Q: The target is a DUF3168 domain-containing protein from Nocardioidaceae.

Target sequence: MTAQANVDAILTVLNAALSPRKAYDLDKVPSTRPPQYVEITLARRFGANLKRSASTGIVGYRLTVAAVSQTTVSSVRTDLEECRAALEFNRLSVGPAKTTPIQFETNDDADYGSGWFAEYMTFTFAIGA

Starting minibinder: MSEERRELVRLARLYARAPPERRAQFRRDLREAAGAVAELGTEPEEFSPEELENLELVFRENPELGREYEARVRRARQ

A: All structures and binding effects here are predictions; none of these binders has been made or tested.

Q: Binder Gln25 rests against target Tyr120, while binder Glu32 salt-bridges target Arg62 and hydrogen-bonds to the backbone of target Phe46. Is Q25H with E32D a gain, a loss or neutral for binding?

A: A large predicted loss, so the starting design remains the reference. No reliable bound structure emerges. The shorter aspartate may not reach glutamate's partners, but either substitution could be responsible.

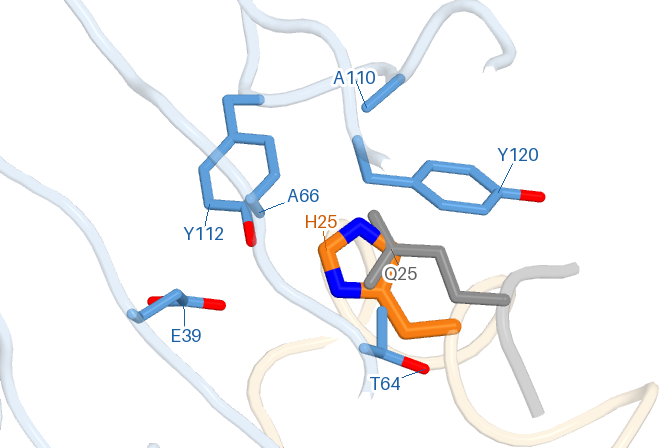
Q25H near target Thr64, Tyr112 and Tyr120, with the old side chain gray, the new one orange and target residues blue. In every panel, a dashed line is a polar contact in that particular model; the description keeps to bonds found in a majority of the models.

Q: Binder Glu21 lies against target Asp111. Does E21G tend to improve or spoil binding?

A: It is predicted to improve it, and this mutant becomes the reference. Glycine only grazes Asp111, and binder Glu32 gains a salt bridge to target Arg45. Removing one of the neighboring negative charges probably relieves repulsion.

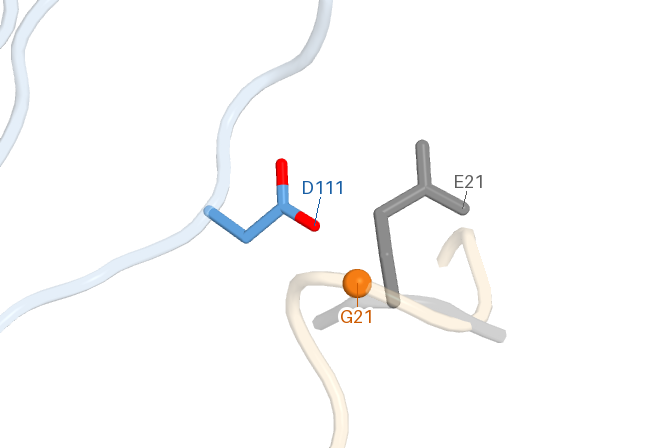
E21G beside target Asp111.

Q: Binder Arg22 pairs with target Glu39 and leans on target Tyr112. Is the R22M mutant a stronger binder than the reference?

A: No, it is computed to be far weaker. Methionine keeps the Tyr112 contact but cannot pair with Glu39, and the bridge from binder Glu32 to target Arg45 also goes. These losses apparently outweigh new contacts elsewhere.

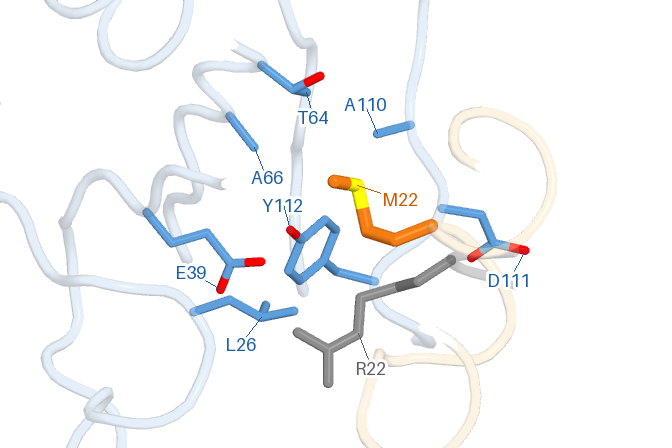
R22M among target Glu39, Asp111 and Tyr112.

Q: Binder Ala18, in a loop, has no steady partner, while binder Asp29 touches target Ala43 and salt-bridges target Arg62. True or false: A18Q with D29S would outperform the reference.

A: True, by prediction, and both carry forward. Gln18 brushes target Leu26, and Ser29 hydrogen-bonds to Arg62. Binder Arg28 no longer brings its charge close to Arg62, which may help, while binder Arg22 loses its bridge to target Glu39. Neither substitution can be credited alone.

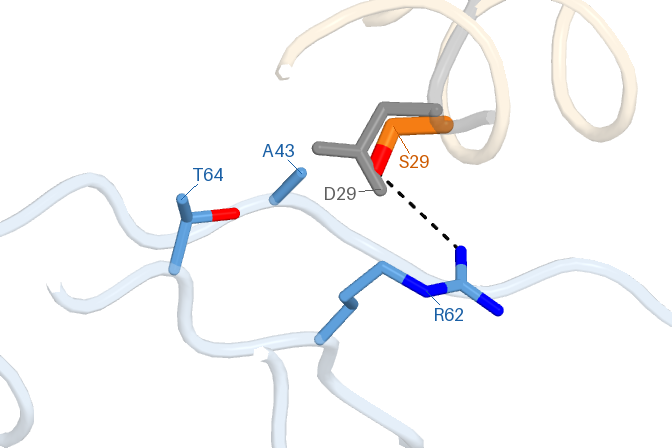
D29S with target Ala43, Arg62 and Thr64.

Q: Binder Leu40, in the second helix, makes no lasting target contact. Any binding penalty from L40Y?

A: Yes, a predicted penalty, although tyrosine lies along target Lys51 and hydrogen-bonds to it. Binder Arg28 again nears the like charge of target Arg62, but also pairs with target Glu105, so the contacts give no clear explanation.

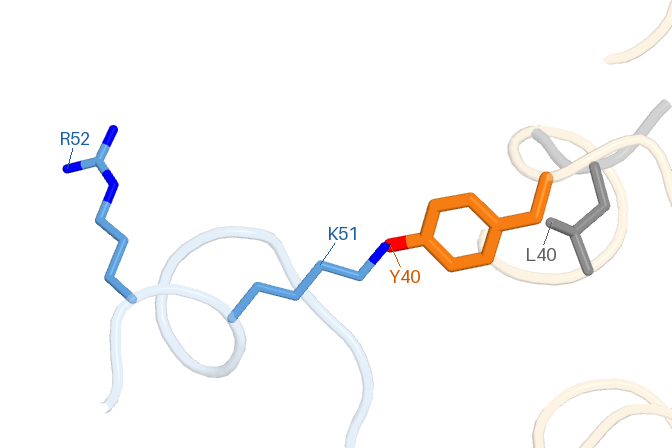
L40Y near target Lys51 and Arg52.

Q: Binder Gly21 hardly meets target Asp111. Is G21Q a gain, a loss or neutral?

A: A modelled loss. Glutamine presses against Asp111, and binder Ser29 loses its hydrogen bond to target Arg62. Since glutamine is uncharged, bulk may matter here as well as charge.

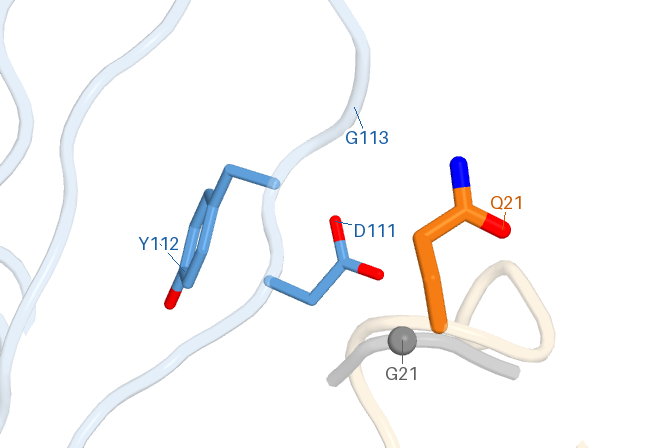
G21Q beside target Asp111, Tyr112 and Gly113.

Q: Binder Ala33 sits against target Phe46. Does A33K tend to improve binding or spoil it?

A: It is predicted to spoil it badly, leaving no trustworthy placement of the binder. A long, charged side chain probably fits poorly where a methyl group meets the aromatic ring.

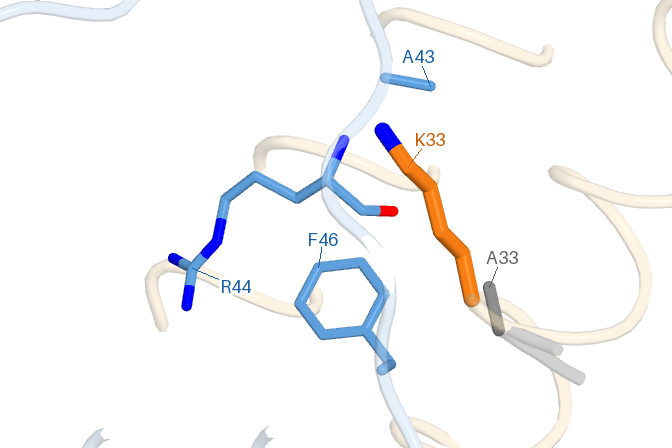
A33K with target Ala43, Arg44 and Phe46.

Q: At that same contact with target Phe46, does A33M make a stronger binder than the reference?

A: No, a far weaker one in the prediction. Methionine still touches Phe46, but binder Glu32 loses its hydrogen bond to that residue's backbone. Together with lysine, this suggests there is little room even for a hydrophobic side chain.

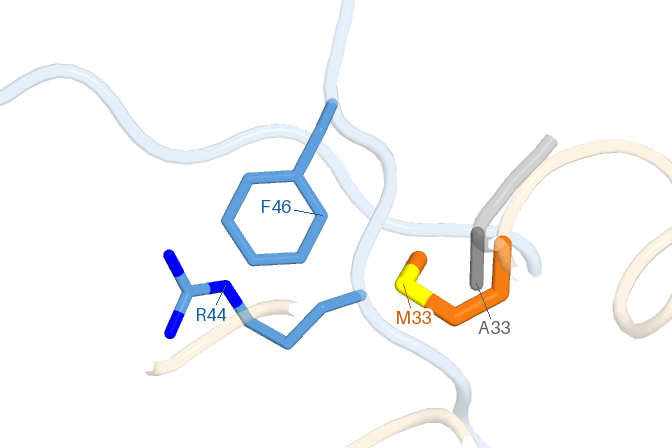
A33M beside target Arg44 and Phe46.

Q: Binder Arg22 now contacts target Tyr112 and lies near the like charge of target Arg33. True or false: R22M would outperform the present reference.

A: True, it is expected to, and it becomes the reference. Methionine nestles against target Tyr112 and Ala118, while binder Gln18, Pro19 and Phe26 gain packing. With arginine's salt bridge already gone, the substitution probably sacrifices less than before and removes a repulsion. The same change can have opposite effects in different backgrounds.

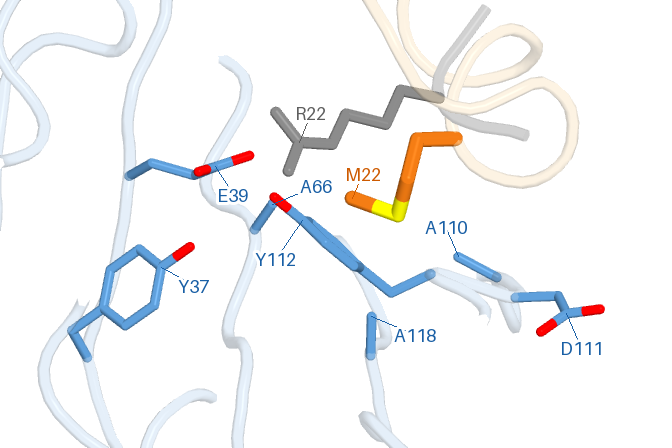
R22M among target Glu39, Tyr112 and Ala118.

Q: Binder Gly21 now shares a backbone-to-backbone hydrogen bond with target Asp111. Any penalty from G21E?

A: Yes, a computed penalty. Glutamate pairs with target Arg33 and makes a backbone hydrogen bond to target Tyr120, but binder Pro19 and Met22 leave target Tyr112. The binder seems to shift to accommodate the side chain, giving up the close fit that glycine allows.

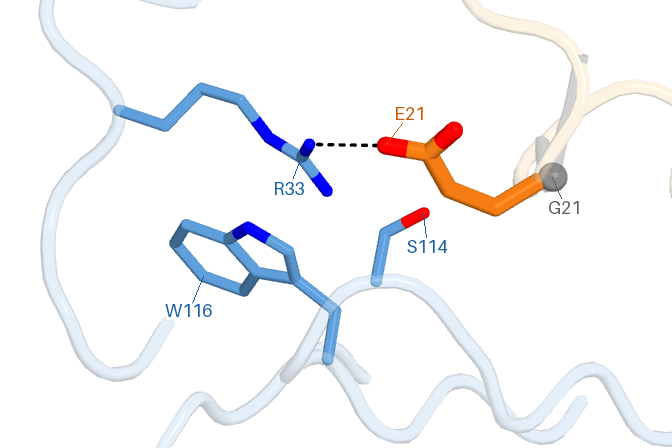
G21E near target Arg33, Ser114 and Trp116, with the old binder laid onto the new pose.

Q: Binder Glu4 touches target Phe46. Binder Glu32 bridges target Arg45 and Arg62, and both rests on Phe46 and bonds to its backbone. Is E4K with E32D a gain, a loss or neutral?

A: A predicted loss. Lys4 still touches Phe46, but Asp32 keeps only the Arg62 bridge, and binder Ser29 and Ala33 lose contacts. Aspartate's shorter reach is a plausible cause, though this mutant does not isolate it.

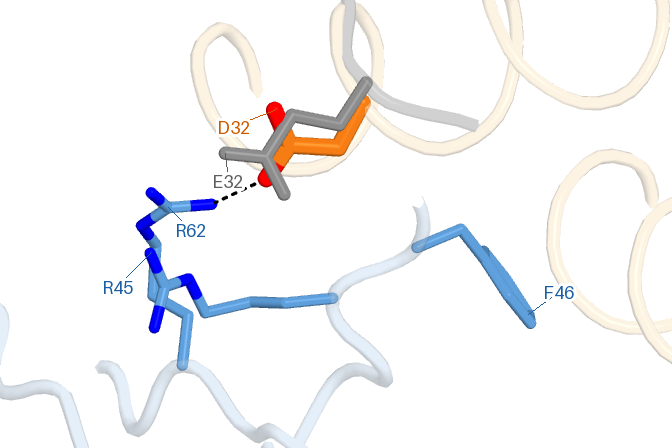
E32D with target Arg45, Phe46 and Arg62.

Q: Binder Glu3 pairs with target Arg44, and binder Gln25 lies across target Thr64 and Tyr120. Does E3P with Q25M improve or spoil binding?

A: It seems to do neither in the prediction, so the reference stays. Proline gives up the salt bridge, while methionine keeps glutamine's partners. The bridge may be dispensable, or the substitutions may offset each other.

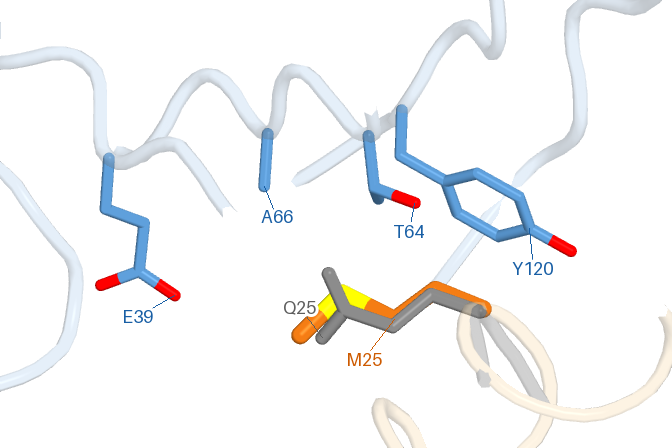
Q25M among target Glu39, Thr64, Ala66 and Tyr120.

Q: Binder Phe26 contacts target Leu26 and Thr41. Is the F26Y mutant stronger than the reference?

A: No, it is modelled as equivalent and is not kept. Tyrosine adds a hydrogen bond to Thr41 but loses the Leu26 contact, possibly an even trade.

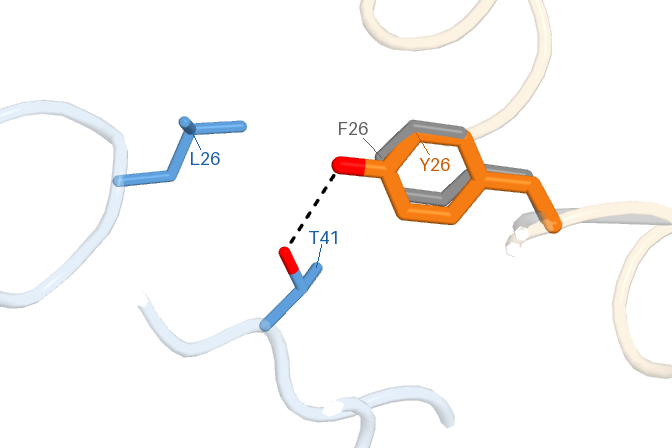
F26Y beside target Leu26 and Thr41.

Q: True or false: F26N, which takes that ring away from target Leu26 and Thr41, would outperform the reference.

A: False, the two are predicted to tie, and phenylalanine stays. Asparagine hydrogen-bonds to target Thr41 and Thr64, while binder Leu14 reaches Leu26. These contacts may make up for the missing ring.

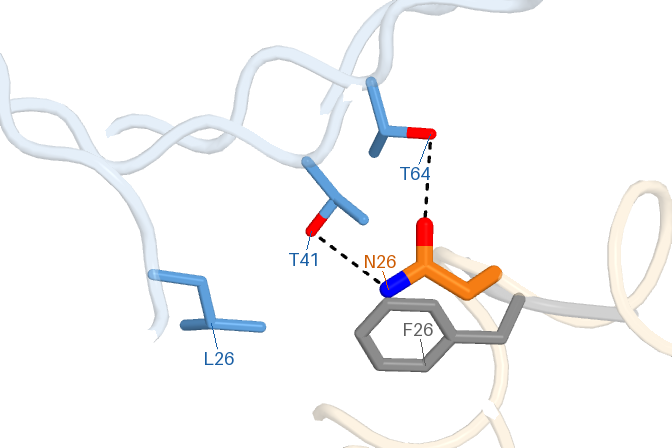
F26N with target Leu26, Thr41 and Thr64.

Q: Binder Ala33 still meets target Phe46. Any penalty from A33S?

A: None is predicted, and no bonus either, so alanine remains. Serine preserves the contact. Set beside lysine and methionine, it suggests that small size matters more here than hydrophobicity.

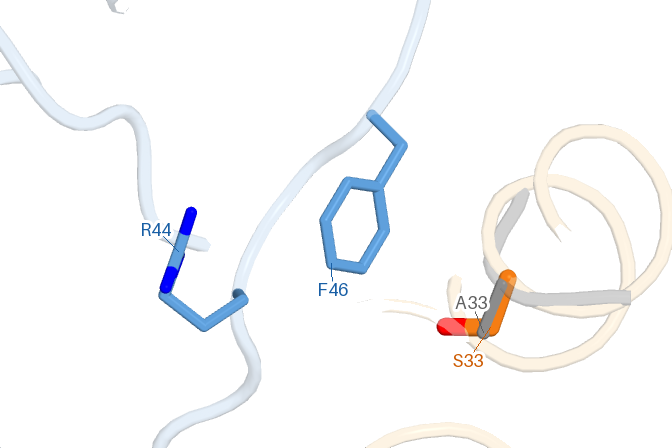
A33S beside target Arg44 and Phe46.

Q: Binder Glu32 engages target Arg45, Phe46 and Arg62, and binder Glu39 pairs with target Lys51. Is E32Q with E39D a gain, a loss or neutral?

A: A large computed loss, with no dependable complex to inspect. Glutamine lacks the charge for salt bridges, and aspartate may fall short of Lys51, but their effects cannot be separated.

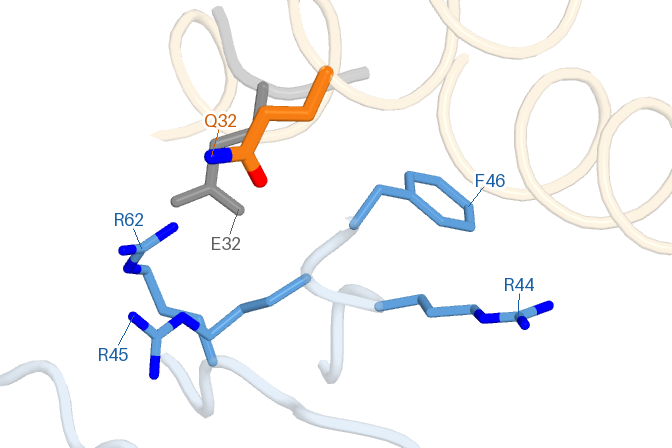
E32Q among target Arg44, Arg45, Phe46 and Arg62.

Q: Binder Arg28 rests against target Arg62. Does R28E tend to improve or spoil binding?

A: Neither, by prediction, and the reference is unchanged. Glutamate only skims Arg62 and forms no salt bridge, which may be why the complementary charge brings no benefit.

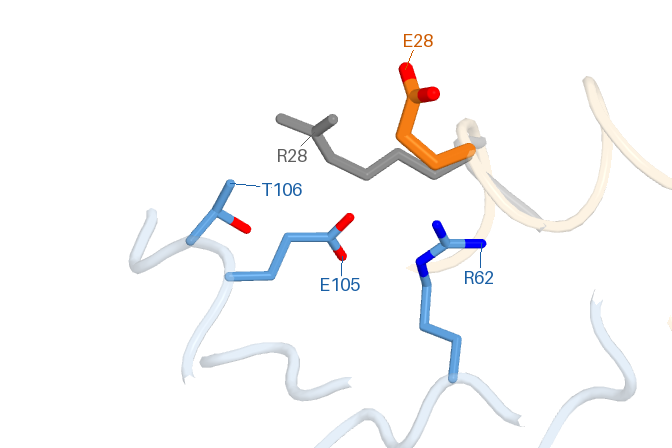
R28E near target Arg62, Glu105 and Thr106.

Q: Binder Glu7, in the first helix, lies against target Arg44 and Phe46 and hydrogen-bonds to the Arg44 backbone. Is the E7Y mutant stronger than the reference?

A: No, it is predicted to be far weaker, and its binding position becomes uncertain. A bulky ring probably cannot reproduce the carboxylate's bond to the backbone and may crowd the site.

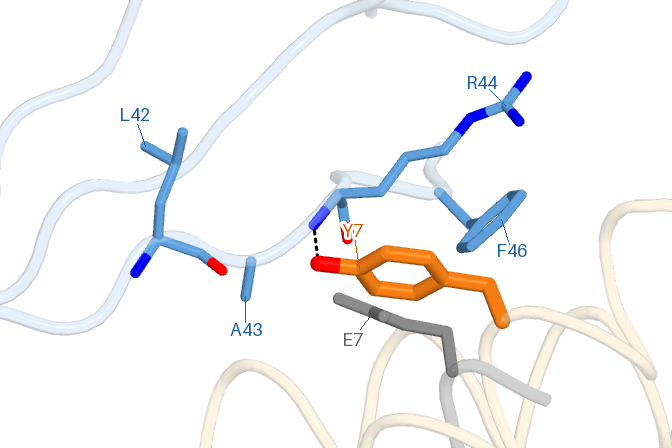
E7Y with target Leu42, Ala43, Arg44 and Phe46.

Q: Binder Pro19, in the loop, leans on target Tyr112. True or false: P19A would outperform the reference.

A: False, a tie is expected, and proline stays. Alanine scarcely reaches Tyr112, and binder Gln18 loses its packing against target Leu26, suggesting that these loop contacts contribute little.

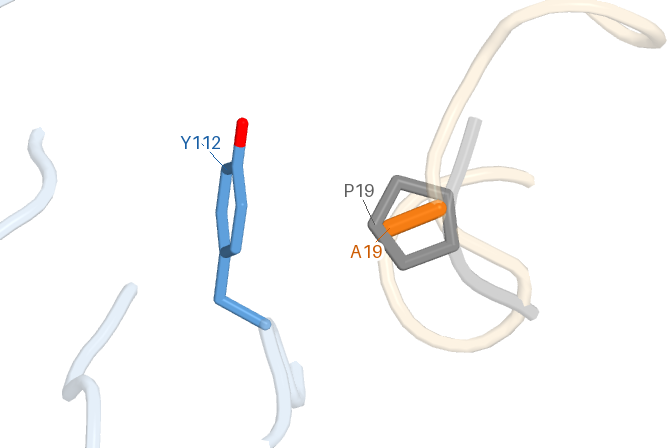
P19A beside target Tyr112.

Q: Which design is best overall?

A: The one carrying A18Q, E21G, R22M and D29S. It is predicted to bind far better than the start, with a confidently modelled interface.

Final sequence: MSEERRELVRLARLYARQPPGMRAQFRRSLREAAGAVAELGTEPEEFSPEELENLELVFRENPELGREYEARVRRARQ

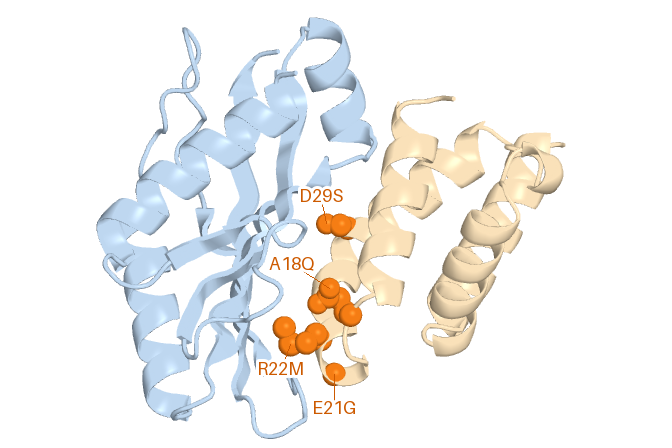
The final complex, with the target pale blue, the binder pale orange and side chains that differ from the start as orange spheres.

Q: What does this target want from a binder?

A: The predictions favor a close fit around target Arg44, Arg45, Phe46 and Arg62. Glutamates at binder positions 7 and 32 bond to the target backbone there, and the latter also pairs with Arg45 and Arg62, though its replacements all come with a second substitution. Binder position 33 needs to be small, either alanine or serine.

Near target Asp111 and Tyr112, they favor glycine at binder position 21 and methionine at 22, the latter in a background where arginine has already lost its salt bridge. Binder Ser29 and Gln18 are favored as a pair, while positions 19, 26 and 28 tolerate the replacements examined.

They argue against long side chains at binder positions 21 and 33, tyrosine at 7 or 40, and probably shortening or neutralizing binder Glu32.